The target was a putative protease from Enterobacteriaceae, or possibly one domain of it. Its site combined a largely hydrophobic helical face, the edge of a neighbouring β-sheet and a patch of charged side chains.

Target sequence: MAERTGLIIPLTRSLMAQVNAQMRPHFSKLPDGFHIGLNISVSYINAPTFIDDCLHYQRGFEGKAVKLMLEITEQEPLLLNGAVVDKLNTLHSRGFSIALDNFGTGYSGLSCRHELVFDYIKIDQSFVGRVTGEAPTSKLLDCVIEMARTLSLRIIAEGVETEAQRDYLNRQSIHLLQGYYF

The starting design was a 73-residue minibinder: RRLVELYLLGDDDDDLVRILRPVARRIADELARVARRIVEDVDDDDRAALRAALDELLDGEFGISLGAYERRR

A model of the two together, with the target as the first chain:
Amino acid sequence: MAERTGLIIPLTRSLMAQVNAQMRPHFSKLPDGFHIGLNISVSYINAPTFIDDCLHYQRGFEGKAVKLMLEITEQEPLLLNGAVVDKLNTLHSRGFSIALDNFGTGYSGLSCRHELVFDYIKIDQSFVGRVTGEAPTSKLLDCVIEMARTLSLRIIAEGVETEAQRDYLNRQSIHLLQGYYF
Amino acid sequence: RRLVELYLLGDDDDDLVRILRPVARRIADELARVARRIVEDVDDDDRAALRAALDELLDGEFGISLGAYERRR
């Protein structure tokens, strides 16, 4: 734990700096609403510099129609305490989008909805992999999609490997897709 | 899993893909370089454990997505 925290903070700071440095020459070529998602661990959220680091990162994109998104990748939902939620809501109020990763594990999604303001849920390959033909092999994916619509949340789908998966997700109006499909 | 993933982009976005692929490679290369330097700066006794922790972290929890916008067709 302490060793992972000692790695996460400097690596995430380096990633923020590199994203800005490498994207800056291309700002004029980015379409409006271009998304940049950054995986953030709860360990980093607890660091005293976290808010300031994120605001510094955001200033590197000032004047561009880029959507900066924080993706929460922590697997232990009990670590989403009130202090963590307050920091995330602060960044959301400053223009960051928030995505909850690994949705469907039963811990993070609905229990956080009351206090945390978030915009996306990410569904992983365990959901997407259930699409093997025209429709999924179970109704669980469809249930998650219906819930997201009811709560005005958008879905990001990971692990898209086949055209059938892309086509099904697109028919459900899910267009933010990640994966090795080519 | 790649450290830097691209959203799936349509055929109309060929120029953006040409921009983003080398950007993604440069970000990943620099991150790997920083990670290696962090590992090299610790005592020899701790280095193997730290390298193993880094490999595990980079394999599953750490990364960035460079994307475009919601596709319309």

Its two helices lay against the target's helical face, while binder residues 63 to 67 formed a strand paired with target H35, G37 and N39. Each trial made one or more replacements in the template, meaning the best design up to that point, and was judged against it. All structures and outcomes here reflect a computed view of the interface, and none was measured in a laboratory.

Trial 1 introduced E30R, L57A and R71I, and the modelled interface deteriorated. Binder L57 had rested against target R4, L7 and I8, whereas alanine reached only I8. The nearby salt bridge from binder E61 to target R4 also disappeared. Positions 30 and 71 kept their partners, so lost hydrophobic cover at 57 was a plausible cause, though it was not tested alone.

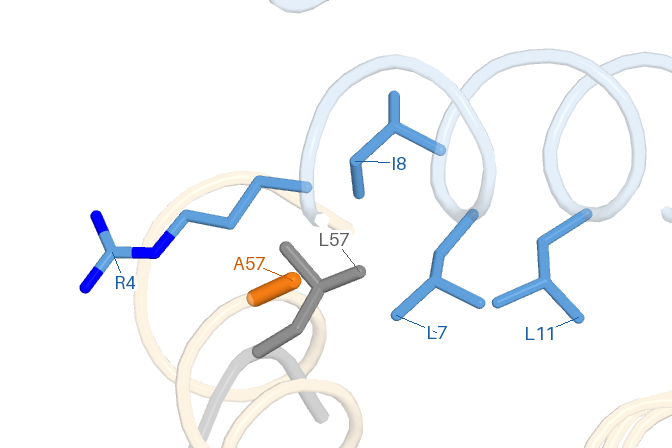
L57A beside target R4, L7, I8 and L11, with the old side chain in gray, the new one in orange and target residues in blue. Each close-up shows one of several predicted models, with close polar atoms joined by dashes; the text goes by what most predictions agree on, which may be fewer bonds.

Trial 2 combined F62V, I64V and S65T, giving a design expected to be a stronger binder. V62 kept target L11 but let go of T12 and L15, V64 kept L15, V19 and L38, and T65 preserved the backbone hydrogen bond to G37. Binder L54 and L58 also settled against target L11. Valine and threonine are β-branched and favor extended backbones, which may have suited this strand region. All three replacements entered the template.

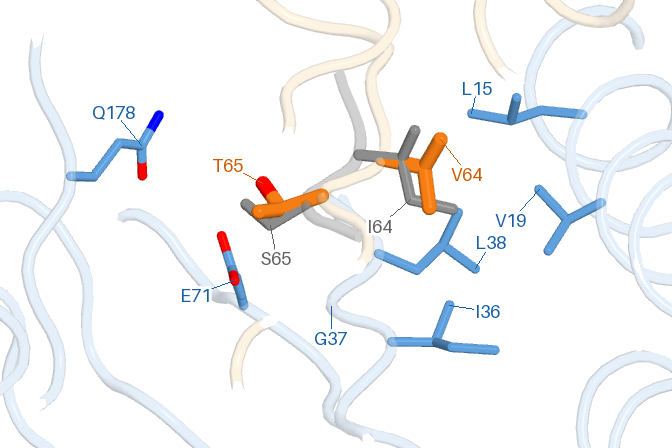
I64V and S65T among target L15, V19, I36, G37, L38 and Q178.

In trial 3, L31M alone improved the modelled interface. Leucine had touched target L11, S14, L15 and Q18, and methionine retained all but Q18. No new partner explained the gain, although a flexible, unbranched side chain may have fitted the helical surface more comfortably. M31 was carried forward.

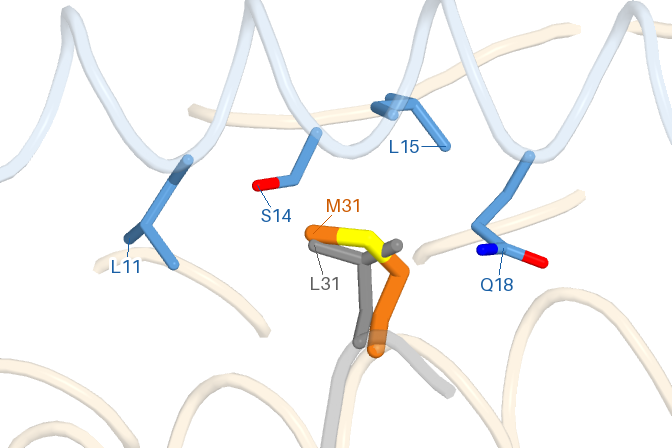
L31M next to target L11, S14, L15 and Q18.

Trial 4 paired R2Y with I38F and left predicted binding about the same. Phenylalanine reached target P10 and L11, where isoleucine had only grazed the helix, but position 2 lost its contact with target F182. A gain and a loss may have offset each other, and the template was kept.

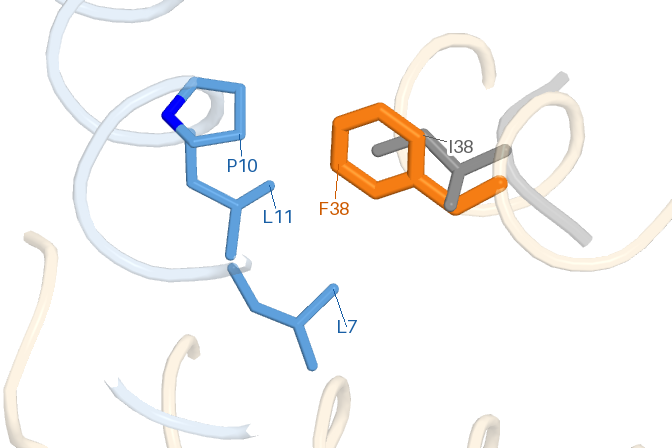
I38F near target L7, P10 and L11.

With Y7W, L8F and R26Q, trial 5 made little difference to the modelled interface. Binder W7 lacked the tyrosine's hydrogen bond to target E71, and Q26 stayed against target Q22 without the arginine's hydrogen bond. Binder F8 preserved the backbone pairing with target L177. The larger rings brought no evident advantage in this combination, and nothing was adopted.

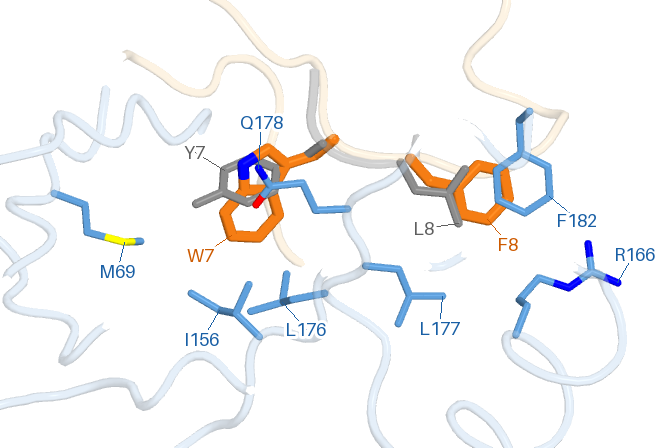
Y7W and L8F with target I156, R166, L176, L177, Q178 and F182.

Trial 6 made Y7L and Y69E, and the modelled interface improved. Binder Y69 had leaned on target P31, whereas glutamate formed a salt bridge with R154 and touched L176. Binder E70, previously paired with R154, now bridged to target R166 and hydrogen-bonded to N170 and the H175 backbone. Binder L7 kept only target Q178 among the tyrosine's partners. Giving each target arginine its own acidic partner probably helped, but the two replacements were not separated. Both joined the template.

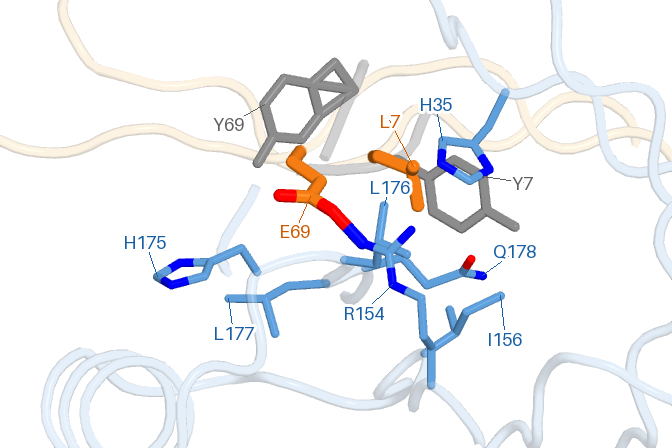
Y7L and Y69E amid target H35, R154, I156 and H175 to Q178.

Trial 7 tested R1Q, with essentially no change in expected binding. The arginine had merely brushed target N102, and glutamine found no lasting partner. This terminal position appeared to contribute little, and the template kept R1.

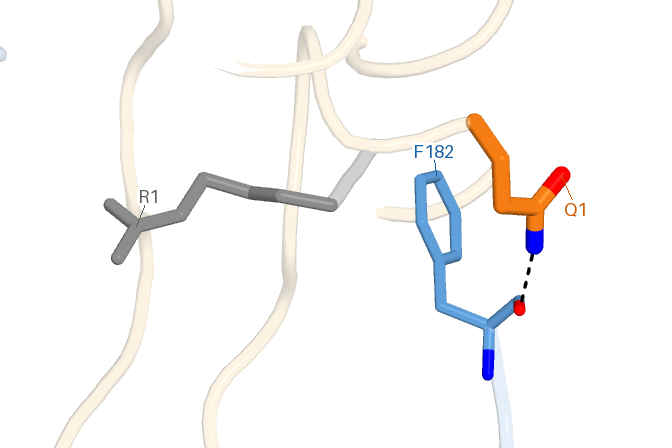
R1Q near target F182, with the old binder laid onto the new pose.

Trial 8 brought in L50F, G67K and E70Y, and the result was expected to be a weaker binder. Y70 still lay against target R166 and N170, but without the glutamate's salt bridge and side-chain hydrogen bond. K67 gained a salt bridge with target E71, and F50 stayed on target L7. Binder L8 and L16 lost contacts elsewhere. Either the missing charge at 70 or the added bulk at 67 could have been responsible.

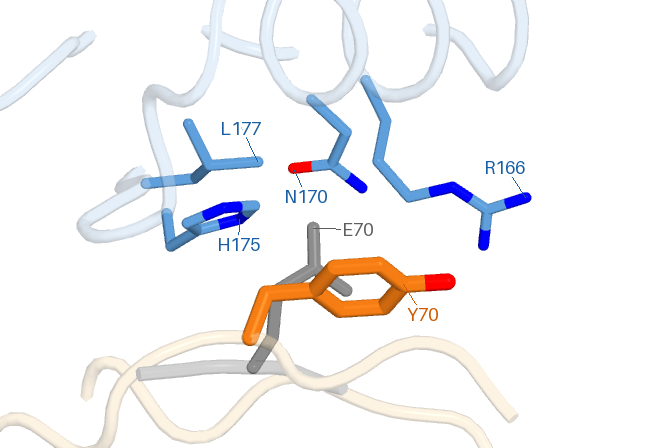
E70Y beside target R166, N170, H175 and L177.

After I27N and E61Q in trial 9, the modelled interface deteriorated sharply. Binder I27 had nestled among target Q18, V19 and Q22, while asparagine reached only Q18. Neutral Q61 lost the salt bridge to target R4. Removing a hydrophobic contact and a charge pair together probably explained the large decline, though the share of each was unknown.

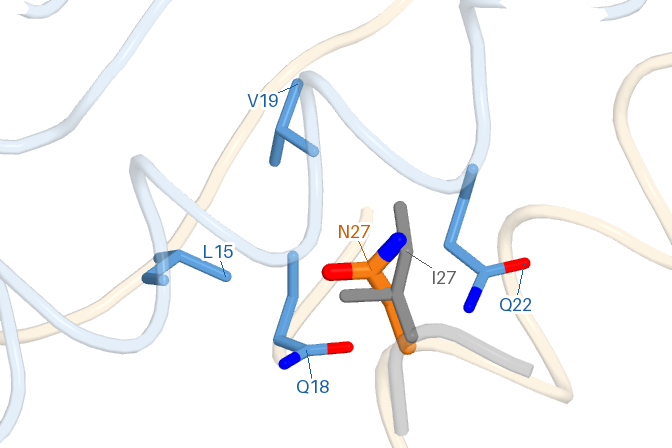
I27N against target L15, Q18, V19 and Q22.

Trial 10 made the single replacement V64A, which was expected to give a much weaker binder. Valine had sat against target L15, V19 and L38, where helix met sheet. Alanine held none of these contacts, and the binder shifted its pose. A methyl group was apparently too small to anchor the strand there.

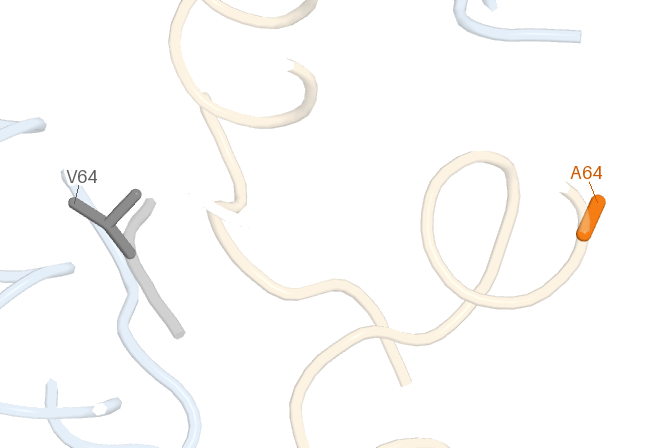
V64A with the old binder laid onto the new pose and no target residue close enough to be drawn.

Trial 11 tried L16W with L20M, and the modelled interface worsened. W16 touched target P31 and F34 just as leucine had, while M20 added H26 and L30 to its existing partners, M23 and F34. Meanwhile binder V23 lost target M23, and binder L8 lost its packing against R166 and L177. The new side chains may have disturbed the fit elsewhere, so a wider local reach was no guarantee of progress.

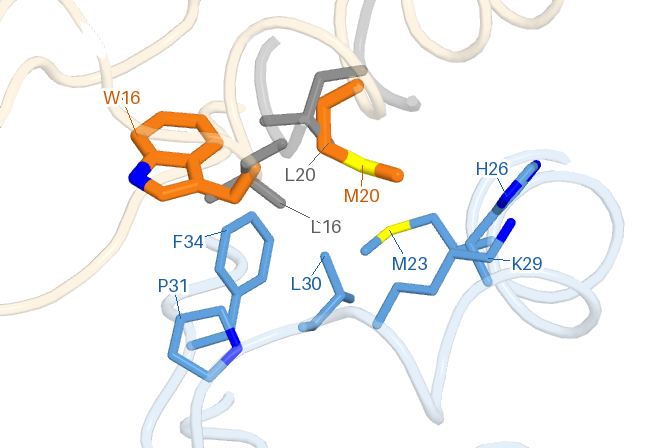
L16W and L20M around target M23, H26, K29, L30, P31 and F34.

A68V, in trial 12, left the modelled interface about as good as before. Valine made firmer contact with target P31 and F34, which alanine had only skimmed, while binder L8 lost target R166. The extra hydrophobic contact brought no net benefit, and A68 stayed.

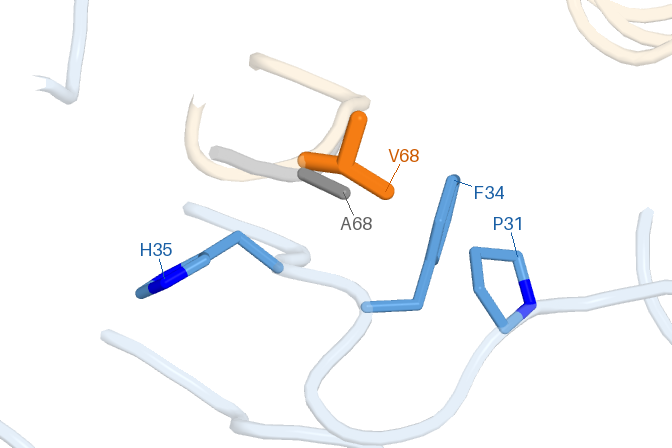
A68V next to target P31, F34 and H35.

Trial 13 introduced R72G, and expected binding hardly moved. The arginine had formed salt bridges with target E163 and D167, which glycine gave up. It had also sat close to the positive charge of target R166, so attraction and repulsion may have roughly cancelled. The template retained R72.

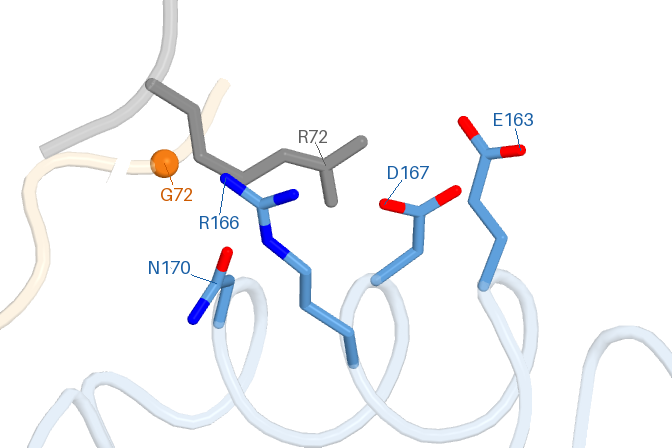
R72G near target E163, R166, D167 and N170.

Trial 14 combined A53G and E61Y, yielding a design expected to bind more weakly. Tyrosine exchanged the salt bridge with target R4 for contact with I8, and binder L57 lost target L11. A53 had scarcely met the target, but glycine tends to destabilize helices. Either a looser helix or the lost charge pair could have accounted for the result.

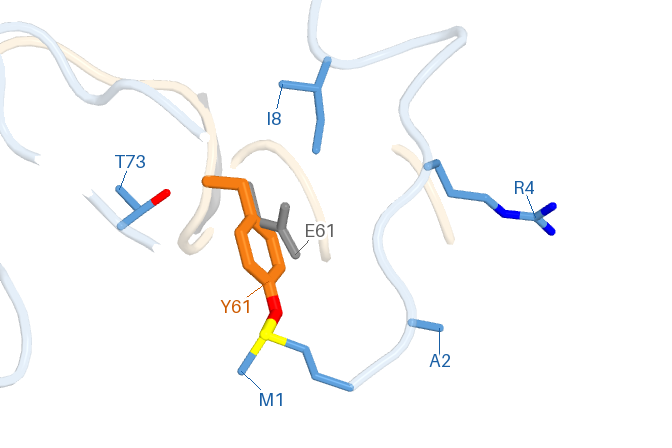
E61Y with target M1, A2, R4, I8 and T73.

In trial 15, L7Y, M31L and V64I restored three starting residues, and the modelled interface deteriorated. Binder Y7 recovered its hydrogen bond to target E71, I64 regained I36, and L31 had the same partners as methionine. However, binder L57 and L58 both lost target L11. The decline agreed with the earlier preference for M31, although effects at 7 and 64 could not be excluded.

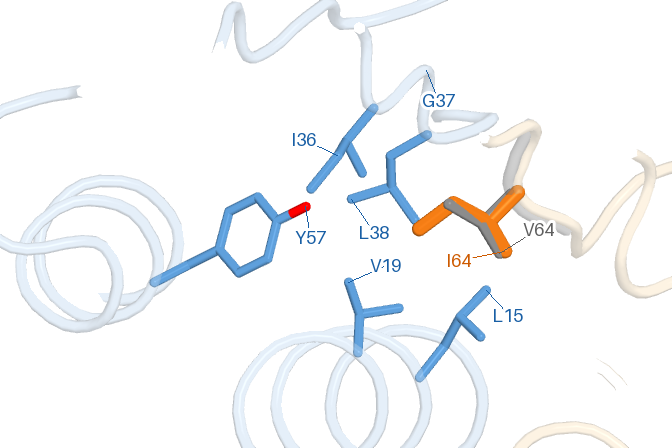
V64I among target L15, V19, I36, G37, L38 and Y57.

Trial 16 tested G67Y, and this design was expected to be a weaker binder. Tyrosine kept the backbone hydrogen bond to target H35, lay against H35, M69 and I156, and hydrogen-bonded to E71. Yet binder L8 lost its backbone pairing with target L177, and L16 lost F34. Lysine at 67 had accompanied similar losses, suggesting that a large side chain here displaced other parts of the binder.

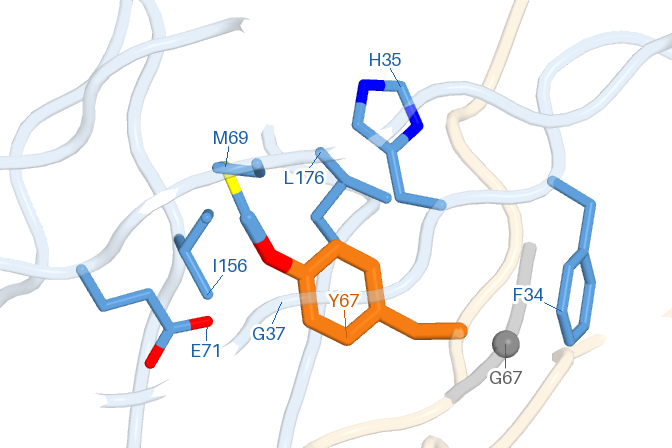
G67Y beside target F34, H35, M69, E71, I156 and L176.

The best design overall was the template from trial 6, carrying Y7L, L31M, F62V, I64V, S65T and Y69E. Its interface was predicted with confidence, and it was expected to be a far stronger binder than the starting design.

Final sequence: RRLVELLLLGDDDDDLVRILRPVARRIADEMARVARRIVEDVDDDDRAALRAALDELLDGEVGVTLGAEERRR

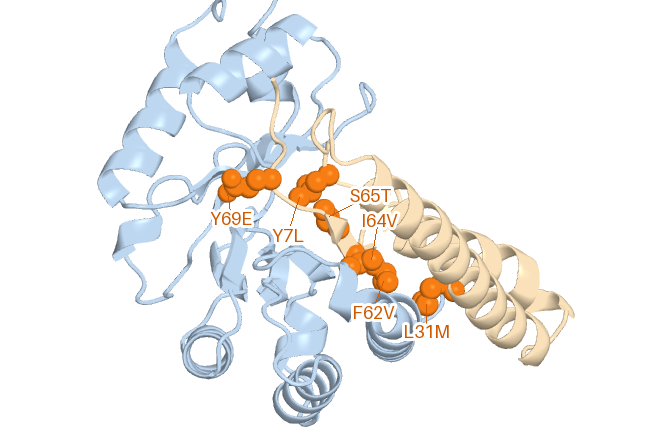
The whole final complex, with the target in pale blue, the binder in pale orange and side chains that differ from the start as orange spheres.

Against this target, the predictions favored a binder strand paired with target H35 to N39, alongside hydrophobic cover for the helix spanning target L7 to M23. On the binder, that meant valine at 64, accompanied by V62 and T65, and glycine at 67. It also meant methionine at 31 and, on evidence from combined replacements, isoleucine at 27 and leucines at 16, 20 and 57. Around this core, the predictions favored glutamates at binder positions 61, 69 and 70, facing target R4, R154 and R166, and an undisturbed binder L8 against target L177.

They disfavored shrinking binder position 64 to alanine or placing a large side chain at 67, as well as combinations that made 27 polar, trimmed 57 or removed the charge at 61 or 70. Binder positions 1, 68 and 72 tolerated the replacements tried without benefiting. New local contacts often came with losses elsewhere, so the predictions favored side chains that fitted the interface as a whole.